Binding a sheet face on a Nocardia protein

The site on this target, an alanine, arginine and proline rich protein from Nocardia, poses a problem of mixed chemistry. Its strands carry small alanines and aromatic rings alongside arginines and acidic residues, so a binder must cover nonpolar surface while accommodating charges of both signs. The binding effects described here and the structures behind them, however plausible, are computed rather than measured.

Target sequence: MRAVAGAELRRSGEARGDQHSGPVRPGGVAVPAAPGDAVAQFAERSLRLILEVVDGRRPLGQLRAVAEPTVLAAVDTLARTAARERRLGTATLVSVRTSWTGDGAEVFAGYERGPRRFAIAARLVEQRGRWRVSAVRMR

Starting minibinder, 90 residues: MVKIRFRLPNQTKDFEVDATPDDVEDMLDSLFFFSREQYYKRRAAGLVPPGPFILLVWVTDESGTVSAPLSDEEDLERFKERVRELLARR

The predicted pose of the binder on its target:
């Protein structure tokens, strides 16, 4: 029985929300409770920041707080090679969906530039109490 | 508008994204290749049970739905042909 630290994991979105300990987490398995709204908010915020960097509207270095070095490198490459896509218009995030996997979260989102739609896929991990984007793919 | 729905290995919840007809194939590529890459990384790290990568995917428009399990690039390309046929119907 590990009701100690593990059962507390749902506190981030639960200032007055669900207080149950031990119930089955989303996905049908009794694992540490998913971070709820906090991870979804982080996903939306971090993807918005990434899109701003790719558009040249934000310095790459500002992603260090939210993304691992491999993601910074990938975004840097996308930003340097996105001139054709930037001509379609500013990237606007239109949907973000997250799913807890027990060892992190997977994120799938859509964004648009003018009349075109694109996908972002990302993986989030929590390390030392902080969420980070550990992988990203955009097209 | 075209809806892409998909289910990742070892999960019970589906993801959904909206696409235009012109963008759906590029979006399928992104979703497939990212999911497969992350699946095998997590499997190599011992975080996922052994087994092949299988992405369940559905594409729906006003004329109907096509779906398939996708394991490799050949599955993806064959599925994209079926999506083109669906979108051509109206």
């Amino acid at each position: 029985m590990r009701a100690v630290a593990g059962a507390e994991l749902r506190r981030s979105g639960e200032a007055r929300g669900d207080q149950h300990s031990g119930p089955v987490r989303p996905g049908g398995v009794a694992v540490p409770a998913a971070p709820g709204d906090a991870v979804a908010q982080f996903a939306e915020r971090s993807l918005r920041l990434i899109l701003e960097v790719v558009d040249g509207r934000r310095p790459l270095g500002q992603l260090r707080a939210v993304a691992e070095p491999t993601v910074l490198a990938a975004v840097d490459t996308l930003a340097r090679t996105a001139a054709r896509e930037r001509r379609l218009g500013t990237a606007t995030l239109v949907s973000v969906r997250t799913s807890w996997t027990g060892d992190g979260a997977e994120v799938f989102a859509g964004y648009e530039r003018g009349p075109r739609r694109f996908a972002i896929a990302a993986r989030l991990v929590e390390q030392r109490g902080r969420w980070r984007v550990s992988a990203v793919r955009m097209r | 508008m075209v809806k892409i729905r998909f289910r990742l290995p070892n999960q019970t919840k589906d993801f959904e994204v909206d696409a235009t007809p012109d963008d759906v194939e590029d979006m399928l590529d992104s979703l497939f290749f990212f999911s497969r890459e992350q699946y095998y990384k997590r499997r190599a790290a011992g975080l996922v049970p052994p087994g092949p990568f299988i992405l369940l995917v559905w594409v729906t428009d006003e004329s109907g739905t096509v779906s398939a399990p996708l394991s490799d690039e050949e599955d993806l390309e064959r599925f994209k042909e079926r999506v083109r046929e669906l979108l051509a119907r109206r």

Each trial mutates the binder and is judged against the reference, the best design up to that point.

Problem 1. Binder R42, on the first helix, forms salt bridges with target D103 and E106 and lies against the like-charged target R123. What is the predicted effect of R42Q on binding?

Solution. Negative, and strongly so. Glutamine hydrogen bonds to target E106 but cannot form salt bridges. Pairing with the acids is probably worth more than relief from the neighboring positive charge.

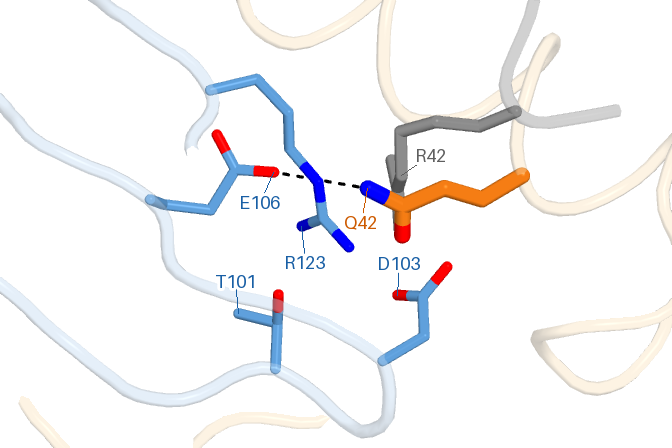
R42Q is shown near target D103, E106 and R123, with the old side chain gray, the new one orange and target residues blue. Only one of the repeated predictions is pictured each time, with dashes for its possible hydrogen bonds; the description keeps to bonds found in a majority of the models.

Problem 2. R42Y replaces the same arginine, the partner of target D103 and E106, with an aromatic ring. Would you keep this variant or drop it?

Solution. Drop it; predicted binding suffers greatly, and the binder cannot be placed reliably on the target. Lost charge is again a likely cause, and a rigid ring may fit poorly here.

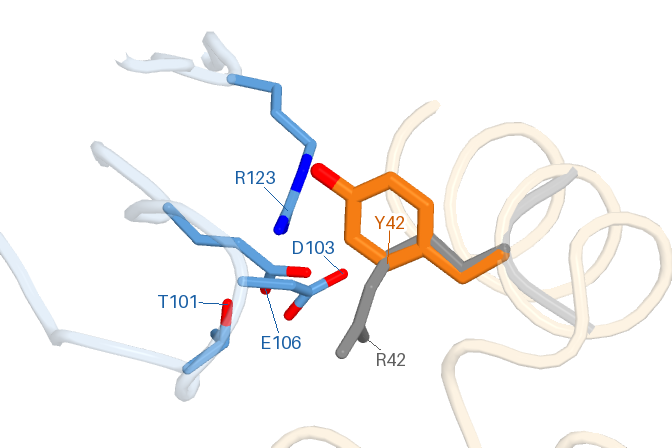
R42Y, laid onto the earlier design's pose, is shown with target T101, D103, E106 and R123.

Problem 3. On the binder's first helix, D23 forms a salt bridge with target R116 and hydrogen bonds to the backbone of target R117. Binder F34 rests on target F108, A121 to R123 and A135 to R137. Claim: D23I/F34I is predicted to bind better than the reference. Agree or disagree?

Solution. Disagree; it is predicted to bind far worse, with no dependable bound arrangement. Isoleucine offers neither aspartate's polar bonds nor phenylalanine's broad face, so either mutation, or both, could be responsible.

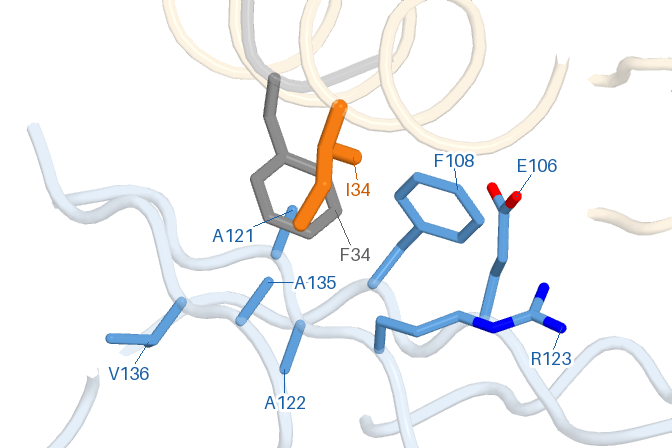
F34I is shown with target F108, A121, A122, R123, A135 and V136.

Problem 4. Binder V17, on the second strand, only grazes target A109. What does V17L do to predicted binding?

Solution. Positive. Leucine packs against target A109, presumably because its extra length closes a gap. The backbone of binder E16 gains a hydrogen bond to target R97, while binder R42 loses its salt bridge to target E106 and keeps the one to D103. V17L is carried forward.

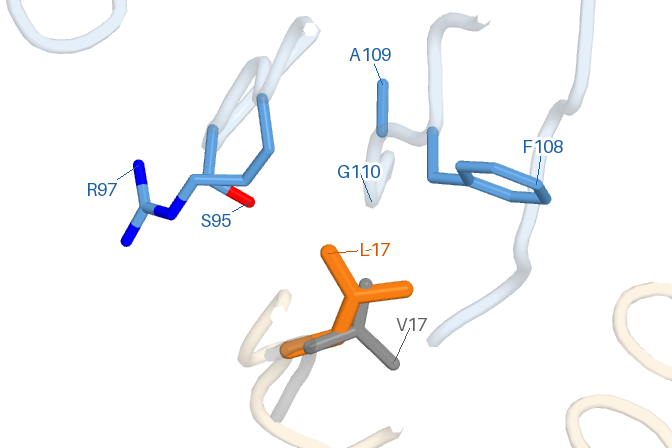
V17L is shown with target S95, R97, F108, A109 and G110.

Problem 5. Binder M27, on the first helix, lies across target R117, F118 and A119. Would you keep M27Y or drop it?

Solution. Drop it; modelled binding suffers. Tyrosine retains those partners and hydrogen bonds to the backbone of target F118, and binder M1, L17 and D18 also gain contacts. These gains do not explain the decline, though flexible methionine may simply fit more comfortably.

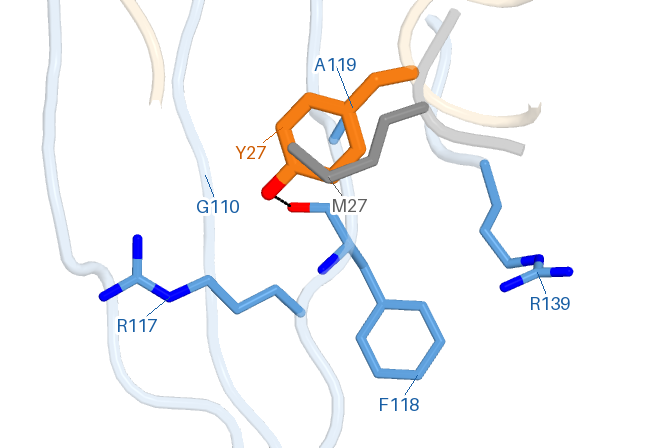
M27Y is shown with target R117, F118, A119 and R139.

Problem 6. Binder F15, on the second strand, covers target R97, T98, S99 and F108. Claim: F15Y beats the reference in predicted binding. Agree or disagree?

Solution. Disagree; it is expected to bind worse. Tyrosine stays on target R97 and S99 but leaves T98 and F108. Binder L17 now reaches target F108, while binder Q11 loses its hydrogen bond to target S99. The added hydroxyl may push the ring out of its seat.

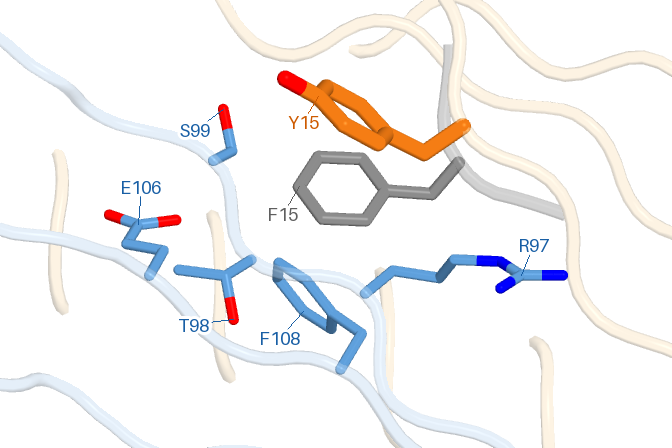
F15Y is shown with target R97, T98, S99 and F108.

Problem 7. F15W/R42E enlarges the binder ring that covers target R97 to S99 and F108, and reverses the charge paired with target D103. What is the computed effect on binding?

Solution. Negative, by a wide margin, and no trustworthy complex emerges. Glutamate probably repels target D103, and tryptophan may be too bulky, but their effects cannot be separated.

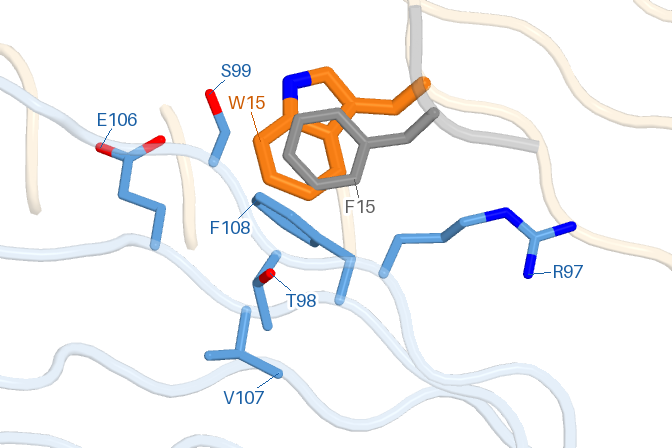
F15W is shown with target R97, T98, S99, V107 and F108.

Problem 8. Binder R42 pairs with target D103 and leans on target R123. R42V substitutes a short nonpolar side chain. Keep it or drop it?

Solution. Drop it; predicted binding weakens. Valine scarcely reaches target R123, the binder shifts, and binder L8 loses contact with target E106. Every variant lacking this arginine fares worse, which suggests that its length and positive charge matter.

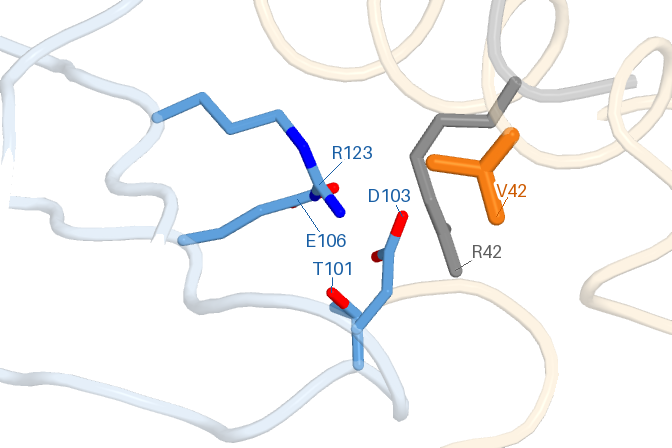
R42V is shown with target T101, D103, E106 and R123.

Problem 9. Binder E16, on the second strand, hydrogen bonds through its backbone to target R97, and binder L31, on the first helix, touches target F108. Claim: E16K/L31I is a better predicted binder than the reference. Agree or disagree?

Solution. Agree; it is computed to bind better. Both positions keep their contacts, but the binder moves and its L17 now also meets target F108. Closer packing around that ring may help, although neither mutation can take the credit alone. Both join the reference.

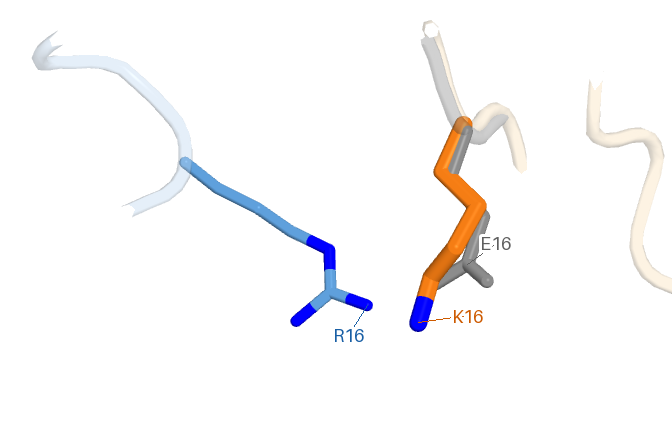
Binder mutation E16K is shown with target R16, the old binder being laid onto the new pose.

Problem 10. Binder L8, in a loop, rests on target E106 and F108, and binder L17 on target F108 and A109. What is the expected effect of L8K/L17F on binding?

Solution. Negative, and the loss is large. Both positions keep their partners, lysine adds a salt bridge to target E106, and binder R42 hydrogen bonds to the backbone of target T101 as the binder shifts. The contacts do not account for the result; crowding by the ring or partial burial of the lysine might.

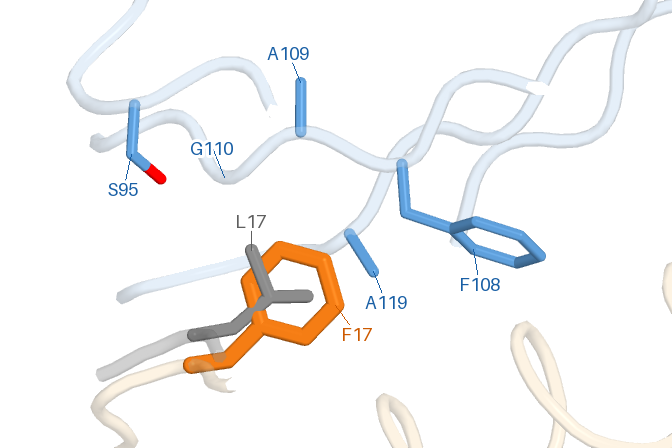
L17F is shown with target S95, F108, A109, G110 and A119.

Problem 11. Binder N10 sits in a loop and makes no lasting contact with the target. Would you keep N10Q or drop it?

Solution. Either way; predicted binding hardly shifts. Glutamine finds no regular partner either, as seems reasonable for a similar amide. The reference retains N10.

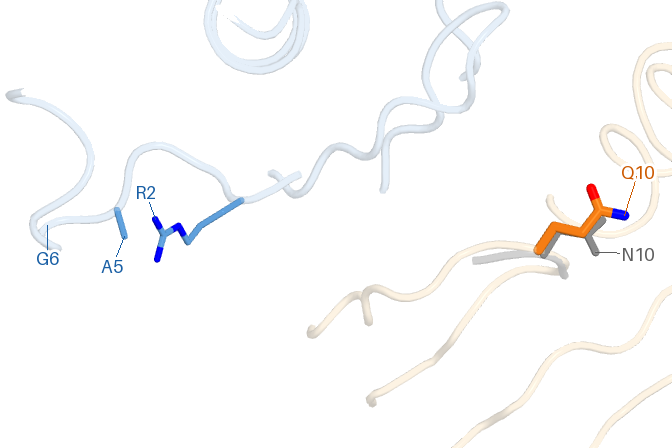
N10Q is shown with target R2, A5 and G6.

Problem 12. Binder D18, on the second strand, brushes target R117. On the first helix, binder S30 hydrogen bonds to the backbone of target R139, and binder F34 covers target F108, A121 to R123 and A135 to R137. Claim: D18Y/S30V/F34H improves on the reference's predicted binding. Agree or disagree?

Solution. Agree; modelled binding improves. Binder Y18 makes a backbone hydrogen bond to target R117, and binder V30 packs against target A119, I120 and R137 to R139. Binder H34 stays on target F108, A121, A122 and R137 while hydrogen bonding to target E106 and the A122 backbone. As the binder resettles, its M1 meets target R117 and its T20 leaves it, its Q38 touches target E106, and its E37 forms a salt bridge with target R137.

Valine plausibly covers a nonpolar patch, while histidine combines a flat ring with polar bonding. The mutations are not tested separately, and all three are carried forward.

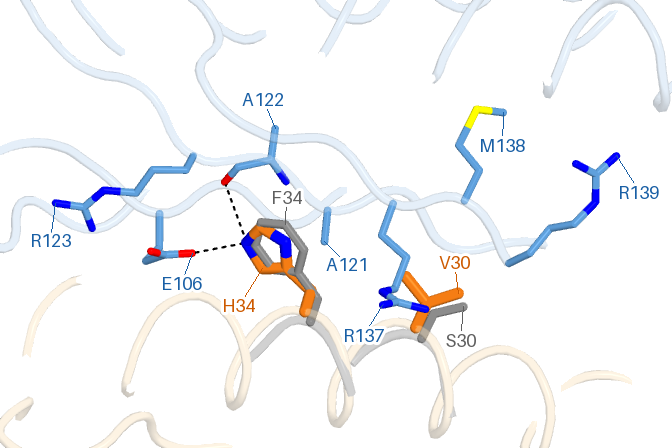
F34H and S30V are shown with target E106, A121, A122, R137, M138 and R139.

Problem 13. Binder Q11, in a loop, hydrogen bonds to target S99, and binder E37, on the first helix, pairs with target R137. What is the predicted effect of Q11S/E37D on binding?

Solution. Neutral. Aspartate preserves the salt bridge, serine only skims target S99, and binder L17 slips off target F108. The lost hydrogen bond appears to matter little, unless the mutations offset each other. The reference is unchanged.

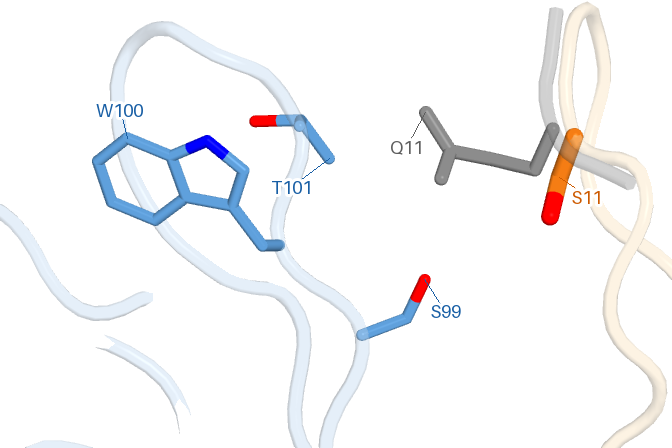
Q11S is shown with target S99, W100 and T101.

Problem 14. Binder V30 sits against target A119, I120 and R137 to R139. Would you keep the V30W variant or drop it?

Solution. Drop it; computed binding falls sharply. Tryptophan reaches on to target F108 and A121, and binder Q11, D14 and F15 gain contacts. However, binder L8 and L17 lose target F108, and binder Y18 loses its backbone bond to target R117. The large ring seems to gain its place by disturbing other parts of the interface.

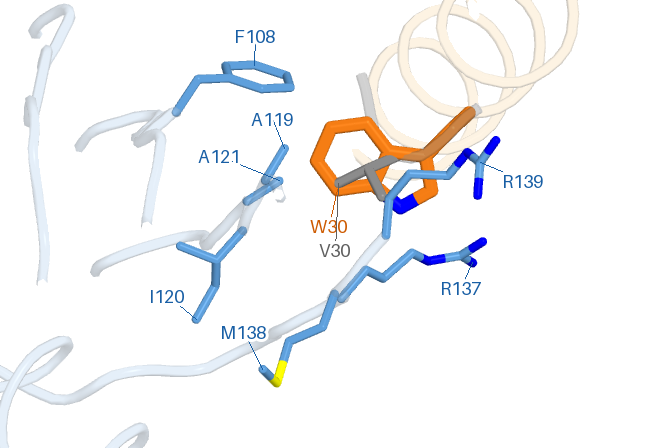
V30W is shown with target F108, A119 to A121 and R137 to R139.

Problem 15. Binder F6, on the first strand, and binder I31 both touch target F108, while the backbone of binder Y18 bonds to target R117. Claim: F6I/Y18M/I31R is expected to bind better than the reference. Agree or disagree?

Solution. Disagree; predicted binding is far worse, and the binder's placement becomes uncertain. Removing a ring and introducing a charge beside target F108 probably spoils the nonpolar packing, though no single mutation can be blamed.

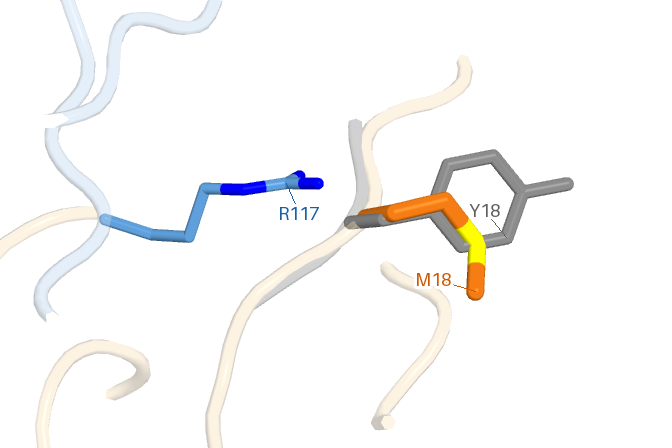
Y18M, laid onto the earlier design's pose, is shown with target R117.

Problem 16. Binder R36 lies on the first helix with no consistent target partner. Is R36Q one to keep or to drop?

Solution. Either way; expected binding stays about level. Glutamine also leaves the target alone, so this charge apparently contributes little to the interface. The reference retains R36.

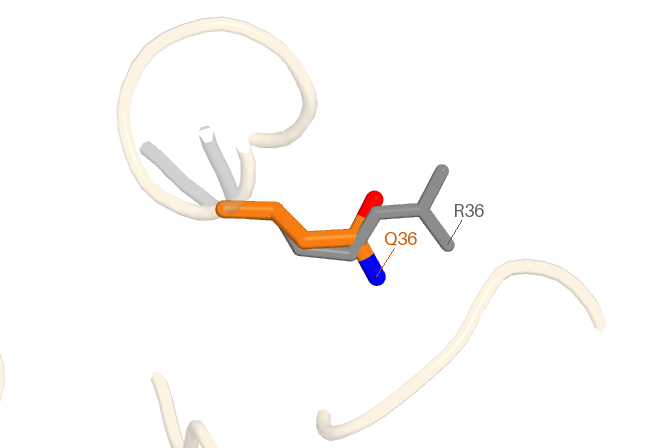
R36Q is shown with no target residue close enough to be drawn.

The best design overall carries E16K/V17L/D18Y/S30V/L31I/F34H. It is predicted to bind far better than the start, and its interface is modelled with confidence.

Final sequence: MVKIRFRLPNQTKDFKLYATPDDVEDMLDVIFFHSREQYYKRRAAGLVPPGPFILLVWVTDESGTVSAPLSDEEDLERFKERVRELLARR

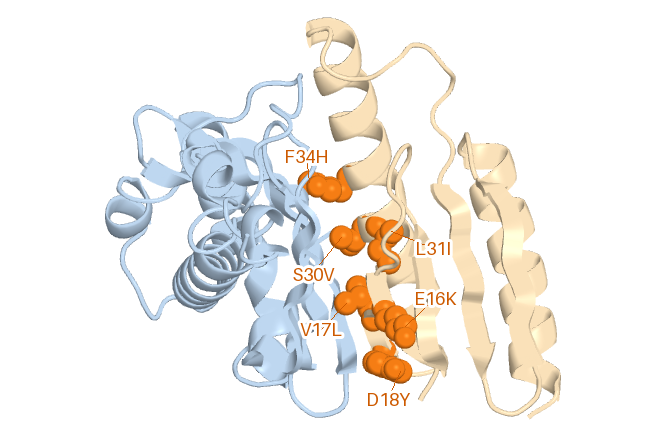
The final complex is shown with the target pale blue, the binder pale orange and side chains that differ from the start as orange spheres.

The predictions favor a close nonpolar fit around target F108, supplied by binder F6, L8, F15, L17 and I31. Leucine does better than valine at binder position 17, and phenylalanine better than tyrosine at 15. Along the binder's helix they favor methionine at 27 and, as part of a joint change, compact valine at 30 and a hydrogen-bonding histidine ring at 34.

Around this core, the favored design pairs binder R42 with target D103, binder D23 with target R116, and an acid at binder position 37 with target R137. The arginine has the strongest support. The predictions discourage replacing it, placing bulky rings at binder positions 27 or 30 and, less certainly, putting charges at 8 or 31 beside target F108. They favor side chains that fit the existing packing over those that merely touch more of the target.